Our target is a cupin 2 conserved barrel domain protein.

Here is its sequence: MITRPKVVKANEVDILPVENARNTWIRVLISTSEAPTYAMRLFEMDIDGHIDAHSHPWEHEIFVLEGRVRIRVENDIYDLDPYTAIYIPPNKIHEYWNIGNTKAKFLCIIPVKPTLIE

And here is the nanobody we start from: QVQLQESGGGLVQAGGSLRLSCTTSGFALKSLTLSWFRQAPGEEREFVGAIGWSGRLTDYADSVKGRFTISRDNAKNTFYLQMNSLKTEDTAVYYCAANFGFFSRKPGYYYYWGQGTQVTVSS

Co-folded model of the target and the binder:
Amino acid sequence: MITRPKVVKANEVDILPVENARNTWIRVLISTSEAPTYAMRLFEMDIDGHIDAHSHPWEHEIFVLEGRVRIRVENDIYDLDPYTAIYIPPNKIHEYWNIGNTKAKFLCIIPVKPTLIE
Amino acid sequence: QVQLQESGGGLVQAGGSLRLSCTTSGFALKSLTLSWFRQAPGEEREFVGAIGWSGRLTDYADSVKGRFTISRDNAKNTFYLQMNSLKTEDTAVYYCAANFGFFSRKPGYYYYWGQGTQVTVSS
């Protein structure tokens, strides 16, 4: 757990391939070991990028920075332009596509510890 | 809730072999990635190796390449670390750590950890 401000440029953070995905990469800007409440990740999806359907016991708060991203949550489809936010509740099946003709980027904020919904 | 538990640690002579297990529960297997880390007294946790959800992608620290192999058995929800040609420098507590969607050499990228199992390599 760090106790001083962190300033990092995204291009200086490791870029890692996302498992169960195509043409999709993650940069962990603020990690689960650094901050007490939230981790901040940057996803980069190239053309034809796709993240397979999955679910887990924590939520996502997502903000699209560039490109056009389709997100399915259960049976609902949301096509998101830049500067659009989506909240994905815990345990909902969700799936992502880059539906644009350029690279897409979005921030994804998750809790450090899973939040239970009562 | 999700749980990881290591087993198989113990005392082994240098040059010997040992197989560690990490049993998982409460995880969605399709997205699960698993890494092994180790920590000797007074040292920081050190990356040992990782395996992706499909089992096809792996990564190993240079110090263990050719000696250690990670595998998974989906029917048993279990991951293995096969350690061959053990050296006294391999003495440490070994931890499994799990993540979804990616693996990394950095322990801070992992939220879920086992409790650790001691491996002691005698000369």

Every structure and every shift in binding that follows is a computed prediction, and none has been checked by measurement.

## Step 1: Positions 101 and 111

We begin in the binder's CDR3 loop, with Gly101 to Tyr and Tyr111 to Asp. Gly101 shares a backbone hydrogen bond with target Glu19, and Tyr111 rests against target Val112 and Lys113.

The predicted interface after these mutations is plausibly less stable, so we keep the starting design. The variant has no reliable pose, which leaves us unable to blame either mutation.

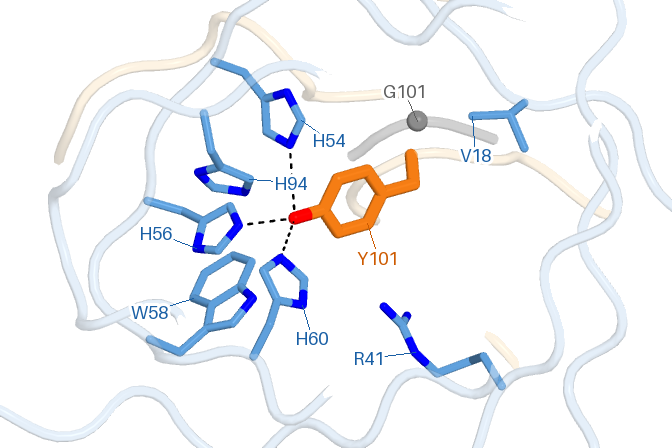
Gly101 to Tyr, with the old residue gray, the new one orange, and target residues, including His54, His56 and Trp58, blue. Throughout, dashed lines are the polar contacts of just the one model drawn; the description keeps to bonds found in a majority of the models.

## Step 2: Positions 57 and 101

Now take Leu57 to Arg, in CDR2, with Gly101 to Phe. Leu57 only grazes target Glu19, and Gly101 offers just its backbone bond.

The computed verdict is a large gain, and this becomes the running best. Arg57 forms a salt bridge with target Glu19 and lies against Pro17. Phe101 keeps the backbone bond and adds contact with target Val18 and His54. Pairing a charge and filling empty space could both help, but we can't divide the credit.

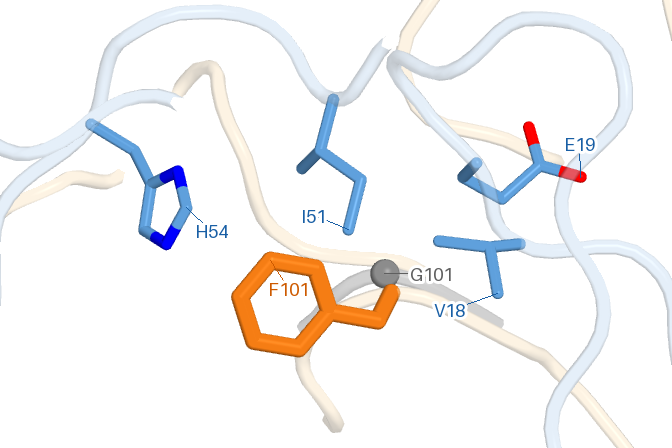
Gly101 to Phe, beside target Val18, Glu19 and His54.

## Step 3: Position 112

Tyr112 to Phe removes the hydroxyl from a CDR3 ring that leans on target Trp58.

What this does, basically, is leave predicted binding about as it was, so Tyr112 stays. Phenylalanine still meets target Trp58, which suggests the hydroxyl contributes little.

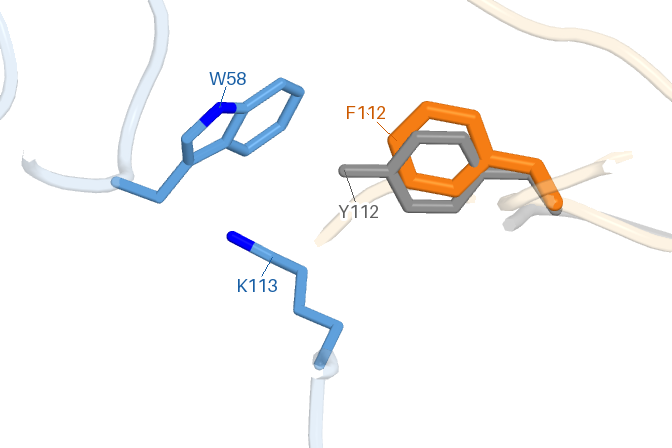
Tyr112 to Phe, with target Trp58 and Lys113.

## Step 4: Positions 57 and 101

Next come Arg57 to Lys and Phe101 to Lys. The arginine touches target Pro17 and Glu19, and the ring covers target Val18 and His54.

The computed call is far worse, and we keep neither. Lys57 retains the salt bridge but loses target Pro17. Lys101 keeps the backbone bond, reaches target Phe43 and hydrogen-bonds to target His54. Those contacts may not repay the cost of tucking a charge among rings, and the lost proline contact may matter too.

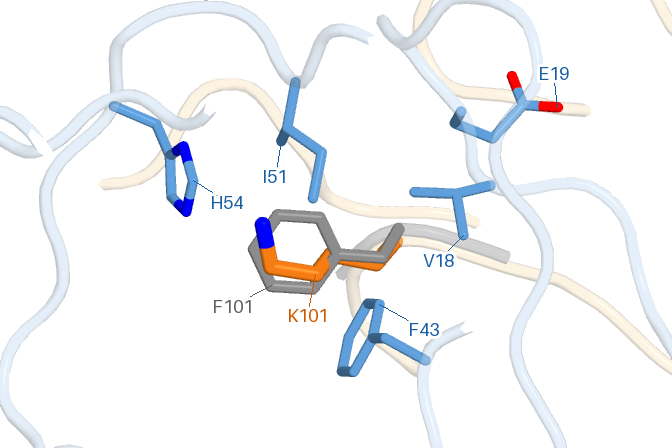
Phe101 to Lys, among target Val18, Glu19, Phe43 and His54.

## Step 5: Positions 27 and 31

Let's move to CDR1, with Phe27 to Gln and Ser31 to Tyr. Phe27 lies against target His56, Pro57 and Trp58, while Ser31 just brushes target Asn20.

Per the model, the pair probably boosts affinity, and both mutations join the running best. The binder shifts: Gln27 touches only target Pro57, Tyr31 meets target His54, and Phe101 trades target Val18 for Asn20 and His56. The benefit may come from this new seating as a whole.

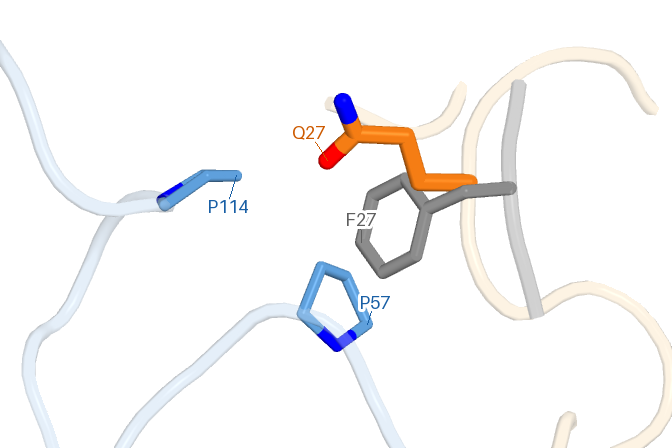
Phe27 to Gln near target Pro57 and Pro114, with the old binder laid onto the new pose.

## Step 6: Positions 28 and 31

In the same loop, we have Ala28 to Ile and Tyr31 back to Ser. Ala28 touches target Trp58, and Tyr31 touches target His54.

The modelled interface is plausibly as stable as before, so the running best stands. Both contacts go, but binder Leu29 picks up target His56 and Trp58, and the backbone of binder Lys30 bonds to target Asn20. The neighbours seem to compensate.

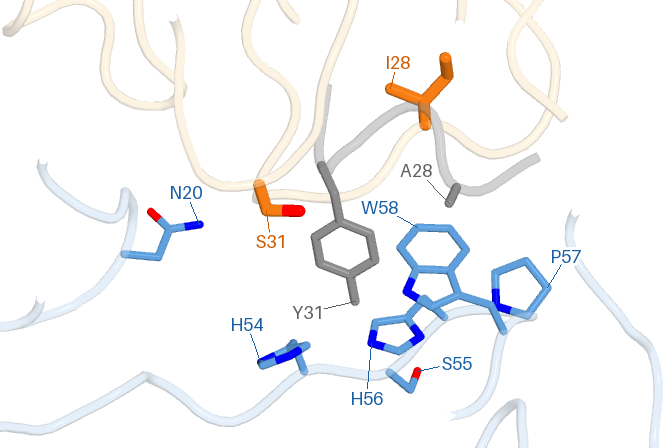
Tyr31 to Ser and Ala28 to Ile, with target Asn20, His54 and Trp58.

## Step 7: Positions 57 and 100

Here Arg57 to Lys comes with Phe100 to Ile. Arg57 holds target Pro17 and Glu19, and Phe100, in CDR3, sits against target Trp58.

The predicted verdict is a large loss, so both are dropped. Lys57 now scarcely reaches its partners and makes no salt bridge, while Ile100 still touches target Trp58. The missing bridge is a likely cause, though losing the ring could contribute.

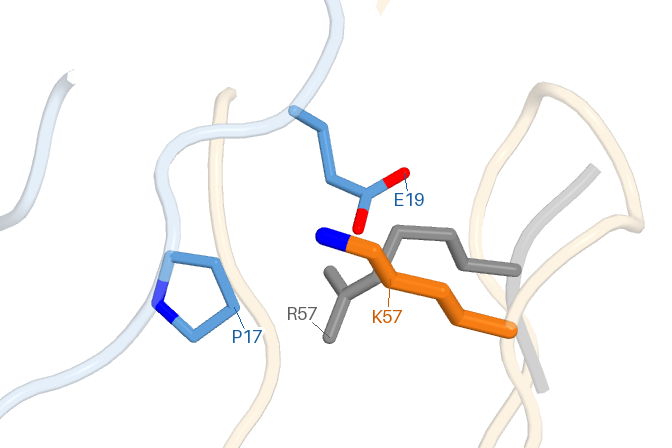
Arg57 to Lys, beside target Pro17 and Glu19.

## Step 8: Position 111

Tyr111 to Arg replaces a ring that now rests on target Thr32 and Val112.

Basically, this reduces predicted binding, and Tyr111 stays. Arginine touches the same two residues, but binder Phe101 loses target Asn20 and binder Tyr109 loses target Leu16. A flexible, charged chain may fit this patch less well than a flat ring.

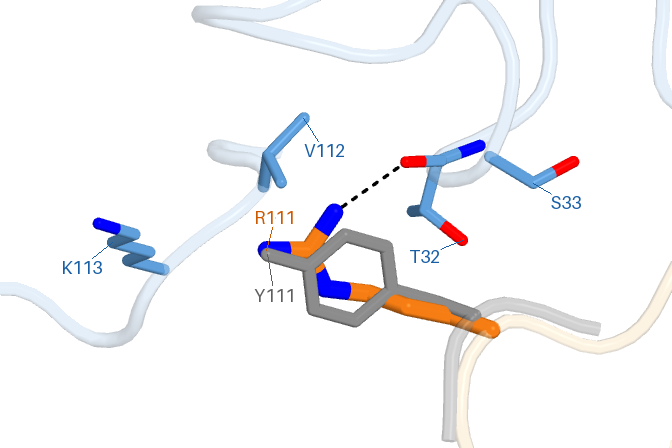
Tyr111 to Arg, with target Thr32, Val112 and Lys113.

## Step 9: Position 101

Phe101 to Tyr adds one hydroxyl to the ring lying against target Asn20, His54 and His56.

The computed call is far worse, so we keep Phe101. No trustworthy pose emerges to show us why. Perhaps the hydroxyl is crowded, or costly to pull out of water.

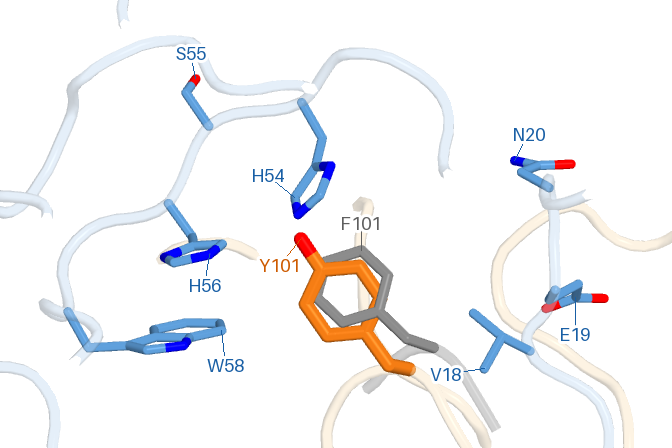
Phe101 to Tyr, among target Asn20, His54 and His56.

## Step 10: Positions 57 and 112

Consider Arg57 to Met with Tyr112 to Phe. Arg57 pairs with target Glu19, while Tyr112 by now only skims target Val112.

The model says these probably lower affinity, and neither is kept. Met57 still touches target Pro17 and Glu19 but cannot form a salt bridge, and Phe112 meets target Pro114. Since Tyr112 to Phe was neutral earlier, albeit in another pose, the lost charge is the likelier cause.

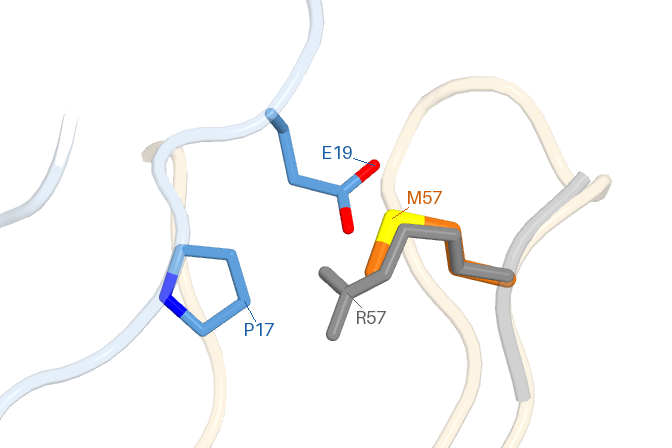
Arg57 to Met, beside target Pro17 and Glu19.

## Step 11: Position 102

Phe102 to Ile changes the CDR3 residue covering a hydrophobic patch on the target: Leu16 in a loop, and Ile26 and Val28 in a strand.

The predicted interface is plausibly far less stable, so Phe102 remains. Without a dependable pose, we can only suppose that a shorter, branched side chain fails to span the patch.

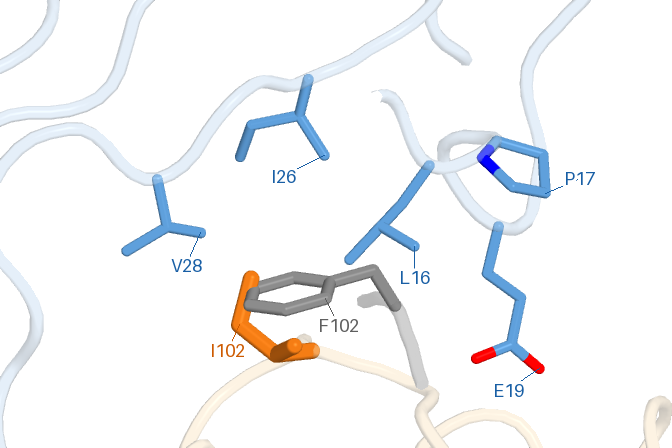
Phe102 to Ile, with target Leu16, Ile26 and Val28.

## Step 12: Position 53

Back in CDR2, Trp53 to Thr puts a small polar residue where a bulky ring leans on target Glu19 and Asn20.

The computed verdict is a gain, and Thr53 enters the running best. It hydrogen-bonds to both target residues, and its backbone adds another bond to Glu19. This polar loop appears to prefer hydrogen-bond partners to sheer bulk.

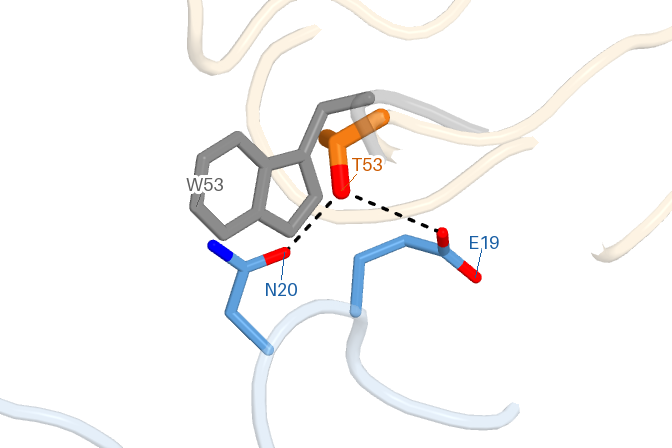
Trp53 to Thr, beside target Glu19 and Asn20.

## Step 13: Positions 57 and 111

Now we have Arg57 to Ser and Tyr111 to Asp. Arg57 engages target Pro17 and Glu19, and Tyr111 covers target Thr32, Val112 and Lys113.

What the pair does is sharply reduce predicted binding, so we keep neither. Ser57 hardly reaches target Glu19. Asp111 hydrogen-bonds to target Thr32 but lets go of the other two residues. Both side chains are probably too short to do the old jobs.

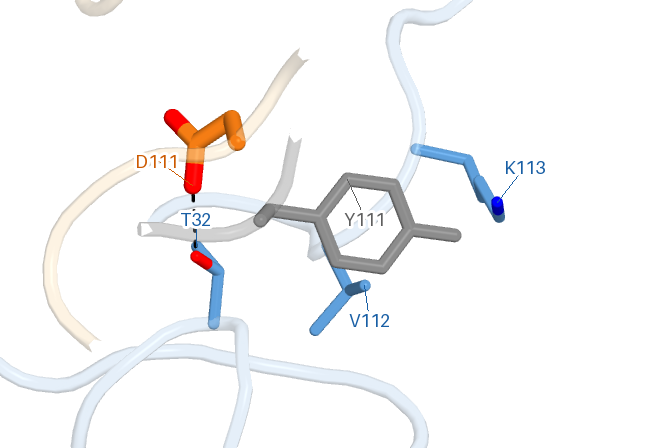
Tyr111 to Asp, with target Thr32, Val112 and Lys113.

## Step 14: Positions 101 and 109

Take Phe101 to Tyr together with Tyr109 to Gln, also in CDR3. Phe101 sits against target His54 and His56. Tyr109 hydrogen-bonds to target Asp14 and touches target Val28.

The predicted call is far worse, and the running best holds. Tyr101 hydrogen-bonds to target His54, His56 and His60, while Gln109 keeps only target Val28, and binder Gln27 and Ala28 lose their contacts. The extra bonds look attractive, but Tyr101 alone fared badly in step 9, so we can't pin this on Gln109.

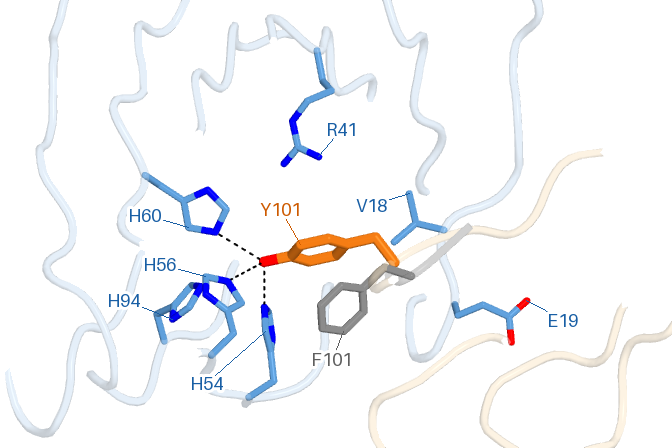
Phe101 to Tyr, among target His54, His56 and His60.

## Step 15: Position 109

Tyr109 to Pro swaps the ring contacting target Asp14 and Val28 for a residue that constrains the backbone.

Per the model, this probably lowers affinity a great deal, so Tyr109 stays. Pro109 makes backbone hydrogen bonds to target Ser31 and Ser33 and touches Glu34, while the pose shifts and CDR1 rearranges its contacts. Losing the ring and reshaping the loop could both be responsible.

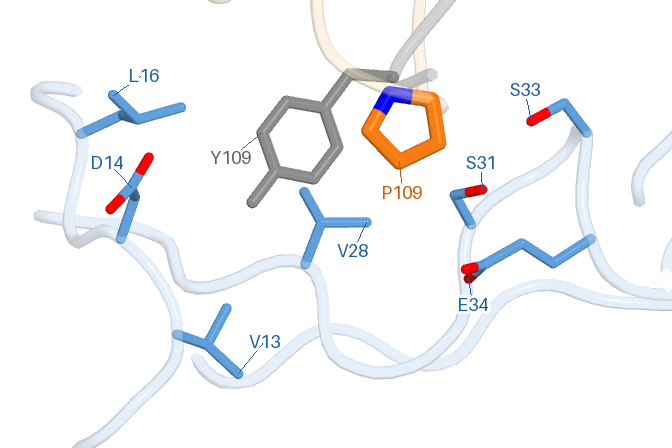
Tyr109 to Pro, with target Asp14, Val28, Ser31 and Ser33.

## What this target wants

The best design overall comes from step 12. It carries Phe27 to Gln, Ser31 to Tyr, Trp53 to Thr, Leu57 to Arg and Gly101 to Phe, has a confidently modelled interface, and is predicted to bind far better than the start.

Here is its sequence: QVQLQESGGGLVQAGGSLRLSCTTSGQALKYLTLSWFRQAPGEEREFVGAIGTSGRRTDYADSVKGRFTISRDNAKNTFYLQMNSLKTEDTAVYYCAANFFFFSRKPGYYYYWGQGTQVTVSS

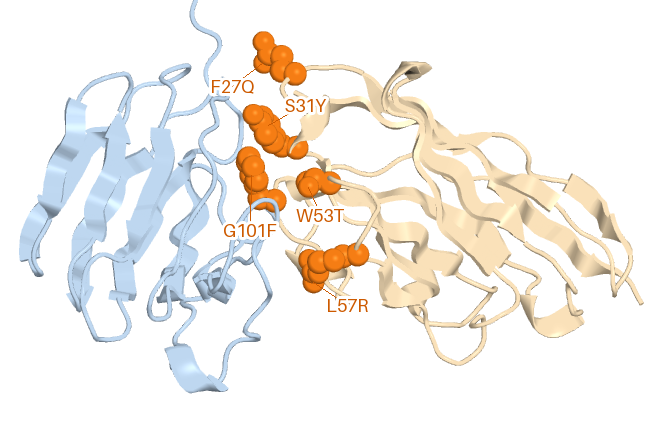
The whole final complex, with the target pale blue, the binder pale orange, and side chains that differ from the start as orange spheres.

So what do the predictions favor? Around target Glu19, they favor polar partners: arginine at binder position 57 for the salt bridge, and threonine at 53 for hydrogen bonds.

In CDR3, they favor aromatic rings: Phe101 against target His54 and His56, Phe102 over the hydrophobic patch, Tyr109 at target Asp14 and Val28, and Tyr111 across target Thr32, Val112 and Lys113. Binder Phe100 meets target Trp58 and binder Lys106 pairs with target Asp14, though neither is tested alone. Gln27 and Tyr31 help as a pair, but binder positions 28, 31 and 112 appear to allow some variation.

The predictions argue against replacing Arg57, even with lysine, against charges at 101 or 111, and against giving up the rings at 102 or 109. And at 101 they favor phenylalanine over tyrosine, however appealing the hydroxyl's hydrogen bonds may look.